The target's only tryptophan sits on a helix in the middle of the binding site, flanked by leucines, with a lysine nearby and a stretch rich in aspartates further along the chain. The target is a protein from the Rhizobium/Agrobacterium group annotated as an aldolase, possibly one domain of it, and the binder is an antibody Fv.

Target sequence: MYALRERGRALEDKFAYDQSFQFRAEARRNKLMGLWAASLLGVADADGYVQDLVSFTLDDKTLHDIATKLRHDFDAAGIAVTDEQLQAKMHDLLIEVVKEMQTA

Starting Fv: VH: QVQLVQSGAEVKKPGASVKVSCKASGYLSPNDFINWMRQAPGQGLEWMGWIDPSIGLTTYADKFQGRVTFTLDTSISTAYMELSRLRSDDTAVYYCARAHYSEKNPYLLIKIWGQGTLVTVSS VL: DVVMTQSPLSLPVTLGQPASISCRSSQSLVGRYGNNNLHWYLQKPGQSPQLLIYLVSNRASGVPDRFSGSGSGTDFTLKISRVEAEDVGVYYCMQLLYSPYTFGQGTKLEIK

Modelled complex:
Amino acid sequence: MYALRERGRALEDKFAYDQSFQFRAEARRNKLMGLWAASLLGVADADGYVQDLVSFTLDDKTLHDIATKLRHDFDAAGIAVTDEQLQAKMHDLLIEVVKEMQTA
Amino acid sequence: QVQLVQSGAEVKKPGASVKVSCKASGYLSPNDFINWMRQAPGQGLEWMGWIDPSIGLTTYADKFQGRVTFTLDTSISTAYMELSRLRSDDTAVYYCARAHYSEKNPYLLIKIWGQGTLVTVSS
Amino acid sequence: DVVMTQSPLSLPVTLGQPASISCRSSQSLVGRYGNNNLHWYLQKPGQSPQLLIYLVSNRASGVPDRFSGSGSGTDFTLKISRVEAEDVGVYYCMQLLYSPYTFGQGTKLEIK
């Protein structure tokens, strides 16, 4: 009985770890999205832009996805980036982040 | 490490177009921008713009807007710069260069350069 | 466009002596959080440019400690404490803050 219950907790710990991995990957992907967007927007302070973007996506009272913020900033700057391009970029950067995390 | 190998020298007449290739020896990551610069004989460096290799978005310096086009063939990890309506003052060595950004290096530092391609425009 | 102005444009130096190159920008290169987005490149004869110093004062990998950078705002300096034969080439400052990104005219360092 003890060994069976121990396996149950081990599986639950693995799922918690997998959720932690997913959260870390998405957080790193969002920072890279910020750097990419700052470059296209020509912002003077890429670090500040990324920090503001990360703060925007972590606001618990108003859940905001990064795509919504970037859509707004690109539109305000007249940068022609479609929703399909935004999603493709988010996907491509997430894949790269996951590769780097799995080989580290 | 990524290396950038450019196409060979070209001689063109005024009014023609030229297309320079820039092949990466490895995978161009979504964390890259491919820059294009030029250097007229005996003169300094001039930035022409860049392209995002993952989705093909471009930024051109205003001076070249309307005459230059950056493209990609991701299947062979190759970037292209095409300059049209060539003039004699477009004679230069043209460089591609890789800027890579990361969480640790959030600045678009241009570190890896191709060997350069001489384009001569003469009648 | 941000104009980058280098001085001198020609710099003959005796081996083992110090060298100093000035770079001035037409606008401040200070970002919101205090970083100066100013970089130095060396183009040796017959070669592509190579990154020498980034963010004013940080040496790129493999760059000897006889190279140093300083300055802020609009005025920047590259120093070589003791010039060696391998230091021959053209030195460029570059700003990466305002598009279009711009280079100085270059300073040709030669051994006299």

All structures and binding effects described here were predicted by computation, and none was measured at the bench. Antibody residues carry H: for the heavy chain or L: for the light chain, and target residues have no prefix. Numbering runs sequentially along each chain.

In the starting model, H:F33, H:I55 and H:Y101 surrounded the tryptophan, W36, while H:D52 hydrogen-bonded to it and formed a salt bridge with K89. H:E103 paired with R28 and K31, and the light chain lay along the stretch from A44 to D52. Each variant was compared with the reference, the best design up to that point, beginning with this one.

## Variant 1

H:N31F was predicted to diminish binding. The asparagine, in CDR-H1, had only grazed L32, L93 and E96. A phenylalanine might seem suited to the two leucines, but the variant could not be placed reliably on the target, so its contacts offered no explanation. The start remained the reference.

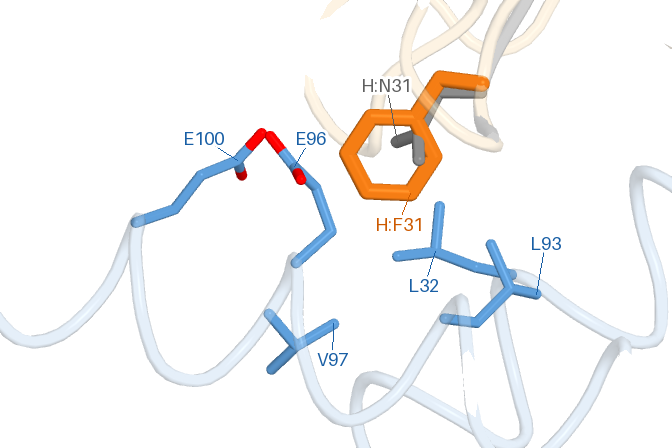
H:N31F near L32, L93 and E96, with the old side chain in gray, the new one in orange and target residues in blue. Throughout, dashed lines are the polar contacts of just the one model drawn; some don't hold up in repeat predictions, and the text doesn't count them.

## Variant 2

With H:Y101I/H:P106N/L:Y33L, predicted binding was essentially unchanged. In CDR-H3, isoleucine covered L32, L35 and W36 as the tyrosine had, whereas asparagine gave up the proline's packing against L35. In CDR-L1, leucine kept contact with D47 and exchanged G48 for Q51.

Elsewhere, H:W50 gained a hydrogen bond to the S39 backbone, and H:E103 met L32 but approached the like charge of E100. Gains and losses may have cancelled. The changes were not kept.

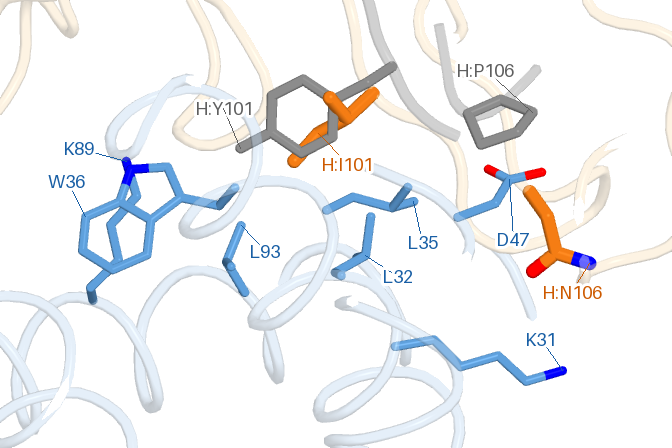
H:Y101I and H:P106N beside target residues including L32, L35 and W36.

## Variant 3

L:N35K was predicted to boost binding. The CDR-L1 asparagine had scarcely reached D47, and the longer, positively charged lysine formed a salt bridge with it. H:Y101 also gained a hydrogen bond to K89. Charge pairing with the acidic stretch was a plausible reason for the gain, and this variant became the reference.

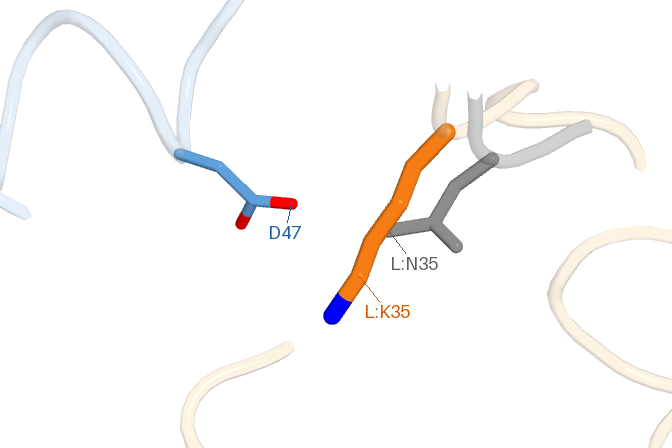
L:N35K with target residue D47.

## Variant 4

Predicted binding was reduced by L:G31N/L:R32Y/L:Y98L. The contacts did not account for this. In CDR-L1, the glycine and arginine had been marginal in the reference, while the new asparagine hydrogen-bonded to D47 and the tyrosine met D45 through packing and a backbone hydrogen bond. In CDR-L3, leucine rested on A44 as L:Y98 had. All three changes were dropped.

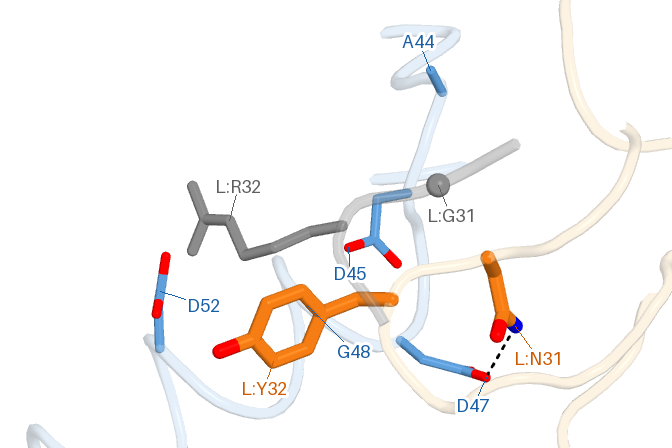
L:R32Y and L:G31N alongside A44, D45, D47, G48 and D52.

## Variant 5

H:N31W/L:R32K/L:Y98F was predicted to diminish binding sharply and was set aside. Beforehand, H:N31 had skirted L32, L93, E96 and E100, L:R32 had brushed G48, and L:Y98 had lain against A44. The variant gave no dependable complex. As in variant 1, a large ring at H:31 may have fitted poorly, although the two conservative light-chain changes could have contributed.

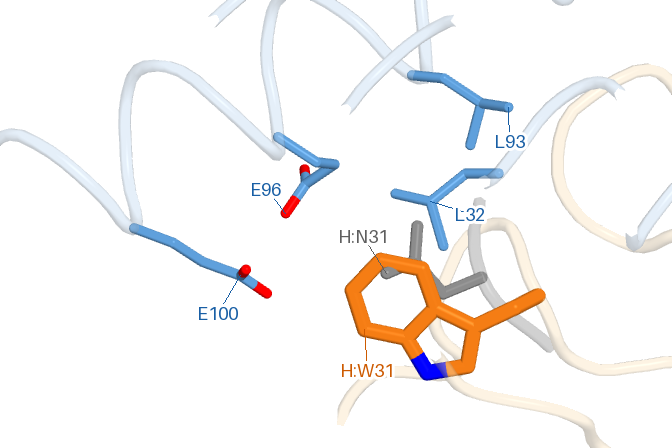
H:N31W among L32, L93, E96 and E100.

## Variant 6

L:L97S left predicted binding about the same. The CDR-L3 leucine had packed against A44, whereas serine only skimmed the loop from G42 to A44. Across the interface, H:Y27 picked up a hydrogen bond to E96. The leucine's contact appeared dispensable, and the reference stayed as it was.

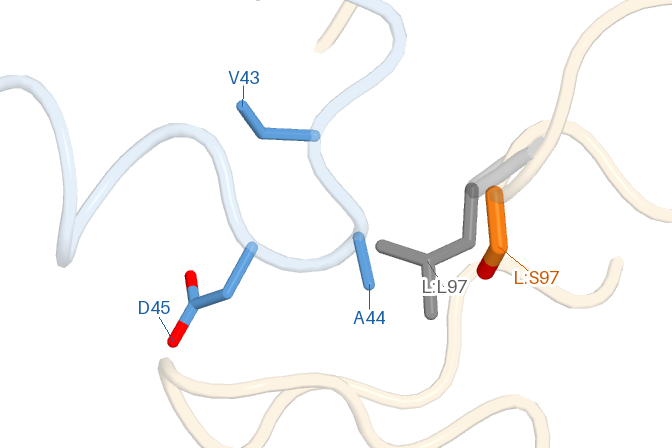
L:L97S next to V43, A44 and D45.

## Variant 7

For H:P30Y/H:D52Y/H:S102M, predicted binding was greatly reduced. H:P30 in CDR-H1 had made a backbone hydrogen bond to K89 and leaned on D92 and E96. H:D52 in CDR-H2 had held both W36 and K89, while H:S102 in CDR-H3 had hardly touched L32 and L35.

No trustworthy arrangement emerged for the variant, which was discarded. Two well-connected residues had been replaced by bulky rings at once, so the loss could not be assigned to one change.

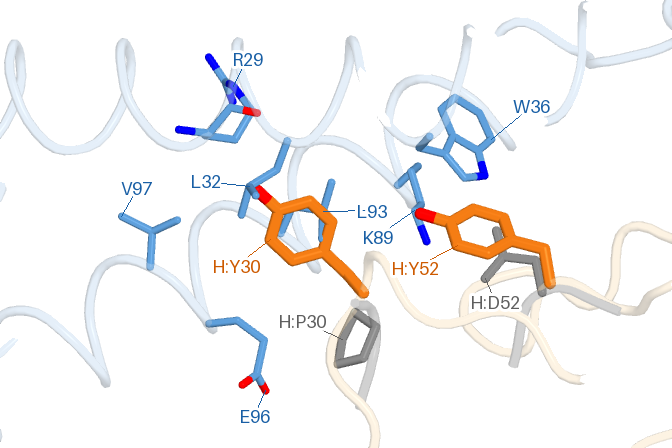
H:P30Y and H:D52Y overlaid on the earlier design's pose, near W36, K89, L93 and E96.

## Variant 8

H:E103S/H:L108S/L:L97R made no appreciable difference to predicted binding. In CDR-H3, serine at H:103 lost the glutamate's salt bridge to R28, while serine at H:108 hydrogen-bonded to S39, which the leucine had only grazed. Arginine at L:97 gave up packing on A44 and sat loosely by L41 and G42.

Neighbouring contacts also moved, with H:W50 shifting from S39 to L40. The R28 salt bridge seemed replaceable, at least in this combination. Nothing was carried forward.

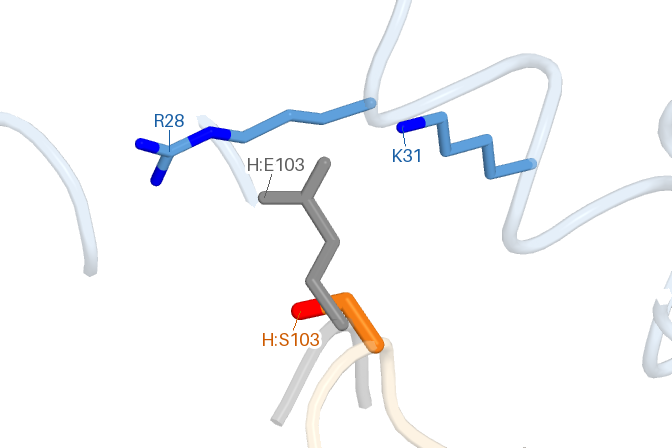
H:E103S with R28 and K31.

## Variant 9

H:L57S was predicted to diminish binding. This CDR-H2 leucine had nestled against L40 and V81, a nonpolar patch that a small, polar serine would cover poorly. Lost hydrophobic contact was the likely cause, though the variant's placement was too uncertain to confirm it. The leucine was retained.

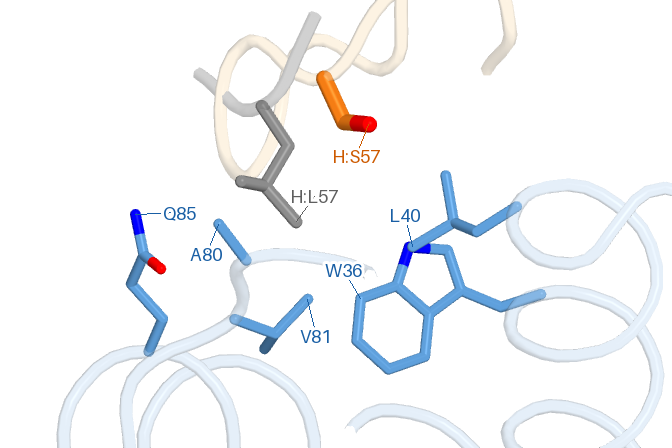
H:L57S near W36, L40, A80, V81 and Q85.

## Variant 10

With H:S29T/H:L108E/L:V30I, predicted binding was much reduced. H:S29 had made only glancing contact with E96, as had H:L108 with S39, and L:V30 had no consistent target partner. The variant lacked a reliable binding mode and was dropped. A charge at H:108, close to the nonpolar L35, may have been costly, but the changes in CDR-H1 and CDR-L1 could also have disturbed those loops.

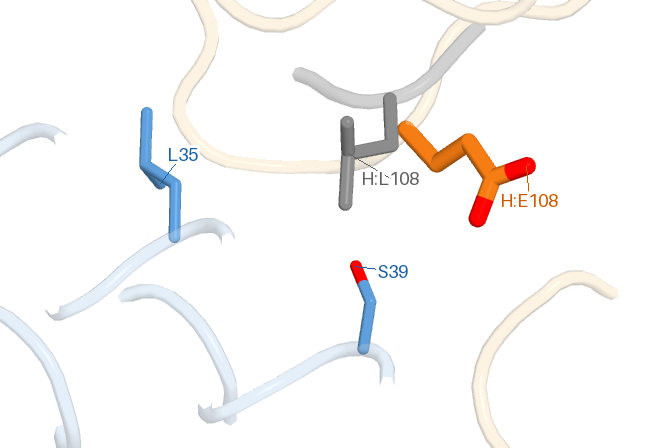
H:L108E overlaid on the earlier design's pose, beside L35 and S39.

## Variant 11

H:E103W improved predicted binding. The glutamate had both packed against R28 and formed a salt bridge with it, and tryptophan kept only the packing. H:P106 also lost its contact with L35.

A broad indole ring can lie favorably against an arginine, which may have outweighed the lost charge pair. That reading agreed with variant 8, where removing the salt bridge had no net cost. This variant, carrying L:N35K and H:E103W, became the reference.

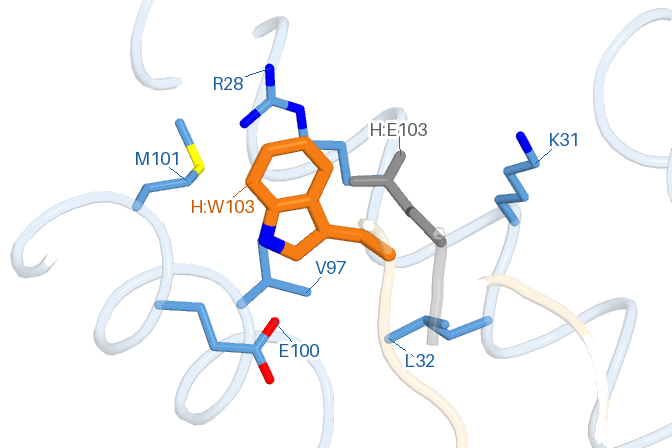
H:E103W with R28, K31, L32 and E100 around it.

## Variant 12

After L:Y101A, predicted binding was effectively unchanged. The CDR-L3 tyrosine had been at the fringe of S39, and alanine made no lasting contact. Among other adjustments, H:S54 switched its hydrogen bond from D92 to K89, and H:K104 gained a backbone hydrogen bond to E100. The ring appeared to contribute little, and the change was not adopted.

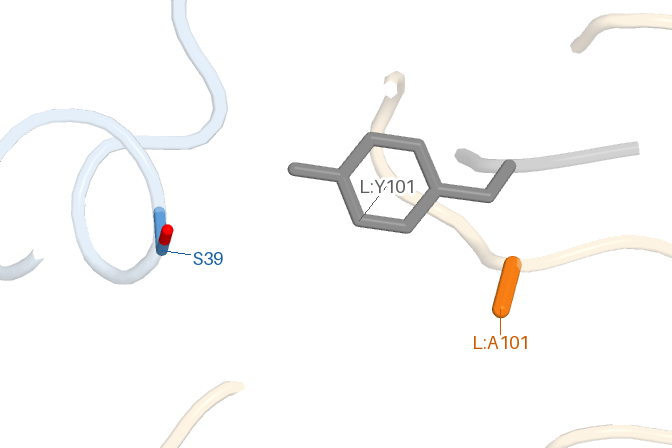
L:Y101A with target residue S39.

## Variant 13

H:D52Y, this time alone, was predicted to diminish binding severely. The aspartate had accepted a hydrogen bond from W36 and paired with the charge of K89. Tyrosine is neutral and much larger, so it probably could not fill both roles in the same space, and no credible complex was obtained. The change was rejected. It might have been enough to explain variant 7, which left the effects of that variant's other changes unknown.

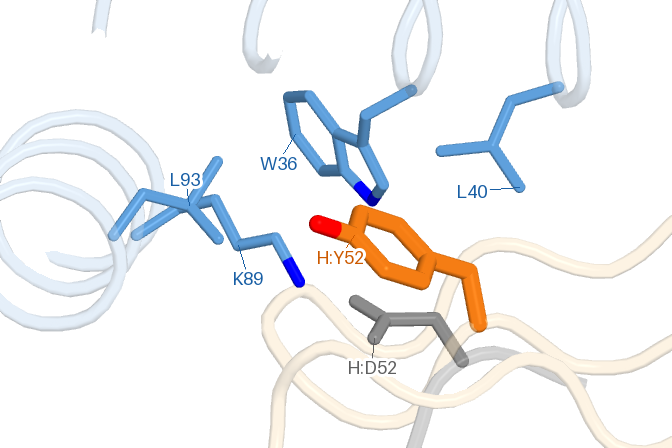
H:D52Y overlaid on the earlier design's pose, among W36, L40, K89 and L93.

## Variant 14

H:L108S/L:G31D/L:L97S was predicted to boost binding substantially. Glycine at L:31 had only brushed D45 and D47, whereas aspartate packed against V43 and hydrogen-bonded to the backbone of A44 and D45. Serine at H:108 gave up the leucine's packing on L35, which H:P106 regained. Position L:97 was peripheral both before and after. In CDR-H2, H:W50 moved from S39 to L40 and H:I55 from W36 to A88, while H:L57 left L40.

A carboxylate suits the exposed backbone NH groups of a loop, and the smaller serines may have given the interface room to settle. Both serines had appeared in neutral variants, but L:G31D was never tested alone, so the gain belonged to the combination. It became the reference.

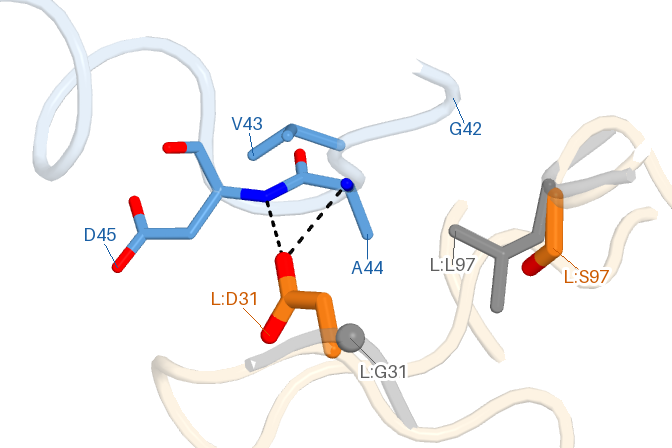
L:G31D and L:L97S by G42, V43, A44 and D45, with the old binder overlaid on the new pose.

## Variant 15

For H:Y107V/L:Y33H/L:N37Q, predicted binding was strongly reduced. L:Y33 had spread across V43, D45, G48, Y49 and D52 and hydrogen-bonded to D52, whereas histidine packed only against D47. Valine at H:107 lost the tyrosine's contact with A46. Glutamine at L:37 lost both the asparagine's hydrogen bond to the G42 backbone and its packing on A44.

L:D31 also let go of the A44 backbone. The grip on this loop appeared to depend on closely fitting side chains, though their separate shares were unresolved. The reference was kept.

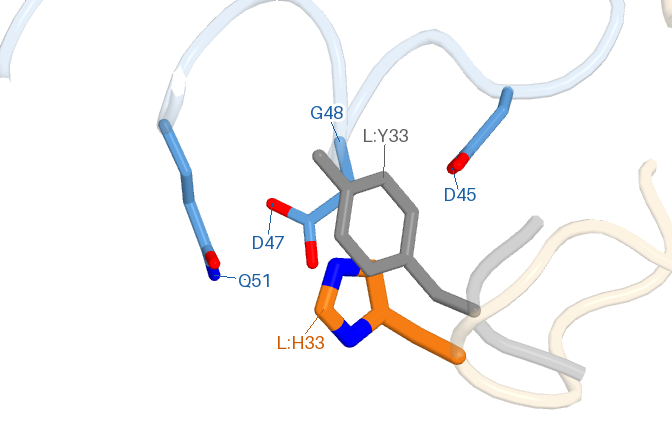
L:Y33H near D45, D47, G48 and Q51, with the old binder overlaid on the new pose.

## The best design and what the target favors

Variant 14 was the best overall, with predicted binding far above that of the start and a confidently modelled interface. It carried H:E103W/H:L108S/L:G31D/L:N35K/L:L97S.

Final Fv: VH: QVQLVQSGAEVKKPGASVKVSCKASGYLSPNDFINWMRQAPGQGLEWMGWIDPSIGLTTYADKFQGRVTFTLDTSISTAYMELSRLRSDDTAVYYCARAHYSWKNPYSLIKIWGQGTLVTVSS VL: DVVMTQSPLSLPVTLGQPASISCRSSQSLVDRYGKNNLHWYLQKPGQSPQLLIYLVSNRASGVPDRFSGSGSGTDFTLKISRVEAEDVGVYYCMQLSYSPYTFGQGTKLEIK

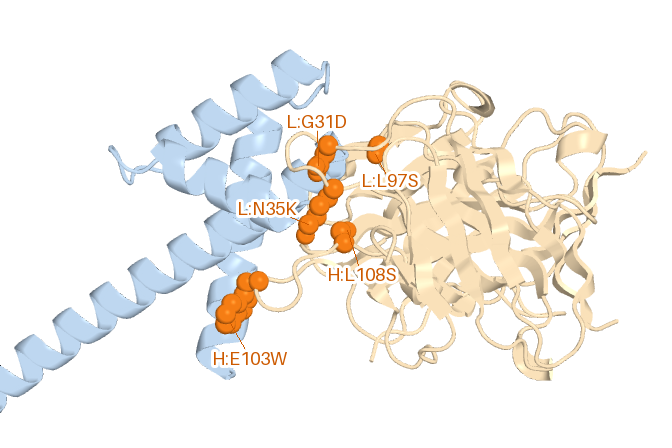
The whole final complex, with the target in pale blue, the binder in pale orange and side chains that differ from the start as orange spheres.

At the centre, the predictions favored a short, acidic side chain at H:52 linking W36 and K89. Around it they favored nonpolar cover for L32, L35, W36 and L40, supplied by H:F33, H:W50 and H:Y101, with isoleucine tolerated at H:101 in one combination. Leucine was preferred to serine at H:57, and tryptophan to glutamate at H:103, facing R28 and K31.

Along the stretch from G42 to D52, they favored side chains that could hydrogen-bond to the backbone, L:D31 and L:N37, together with the rings of L:Y33 and H:Y107 and small serines at H:108 and L:97. Support for these came from grouped changes. Lysine at L:35 was favored on its own, although its contact had moved from a salt bridge with D47 to packing against D45 in the final model.

The predictions argued against tyrosine at H:52, large aromatic residues at H:31 and, less certainly, glutamate at H:108. They also disfavored replacing H:Y107, L:Y33 and L:N37 together, even with residues of partly similar chemistry.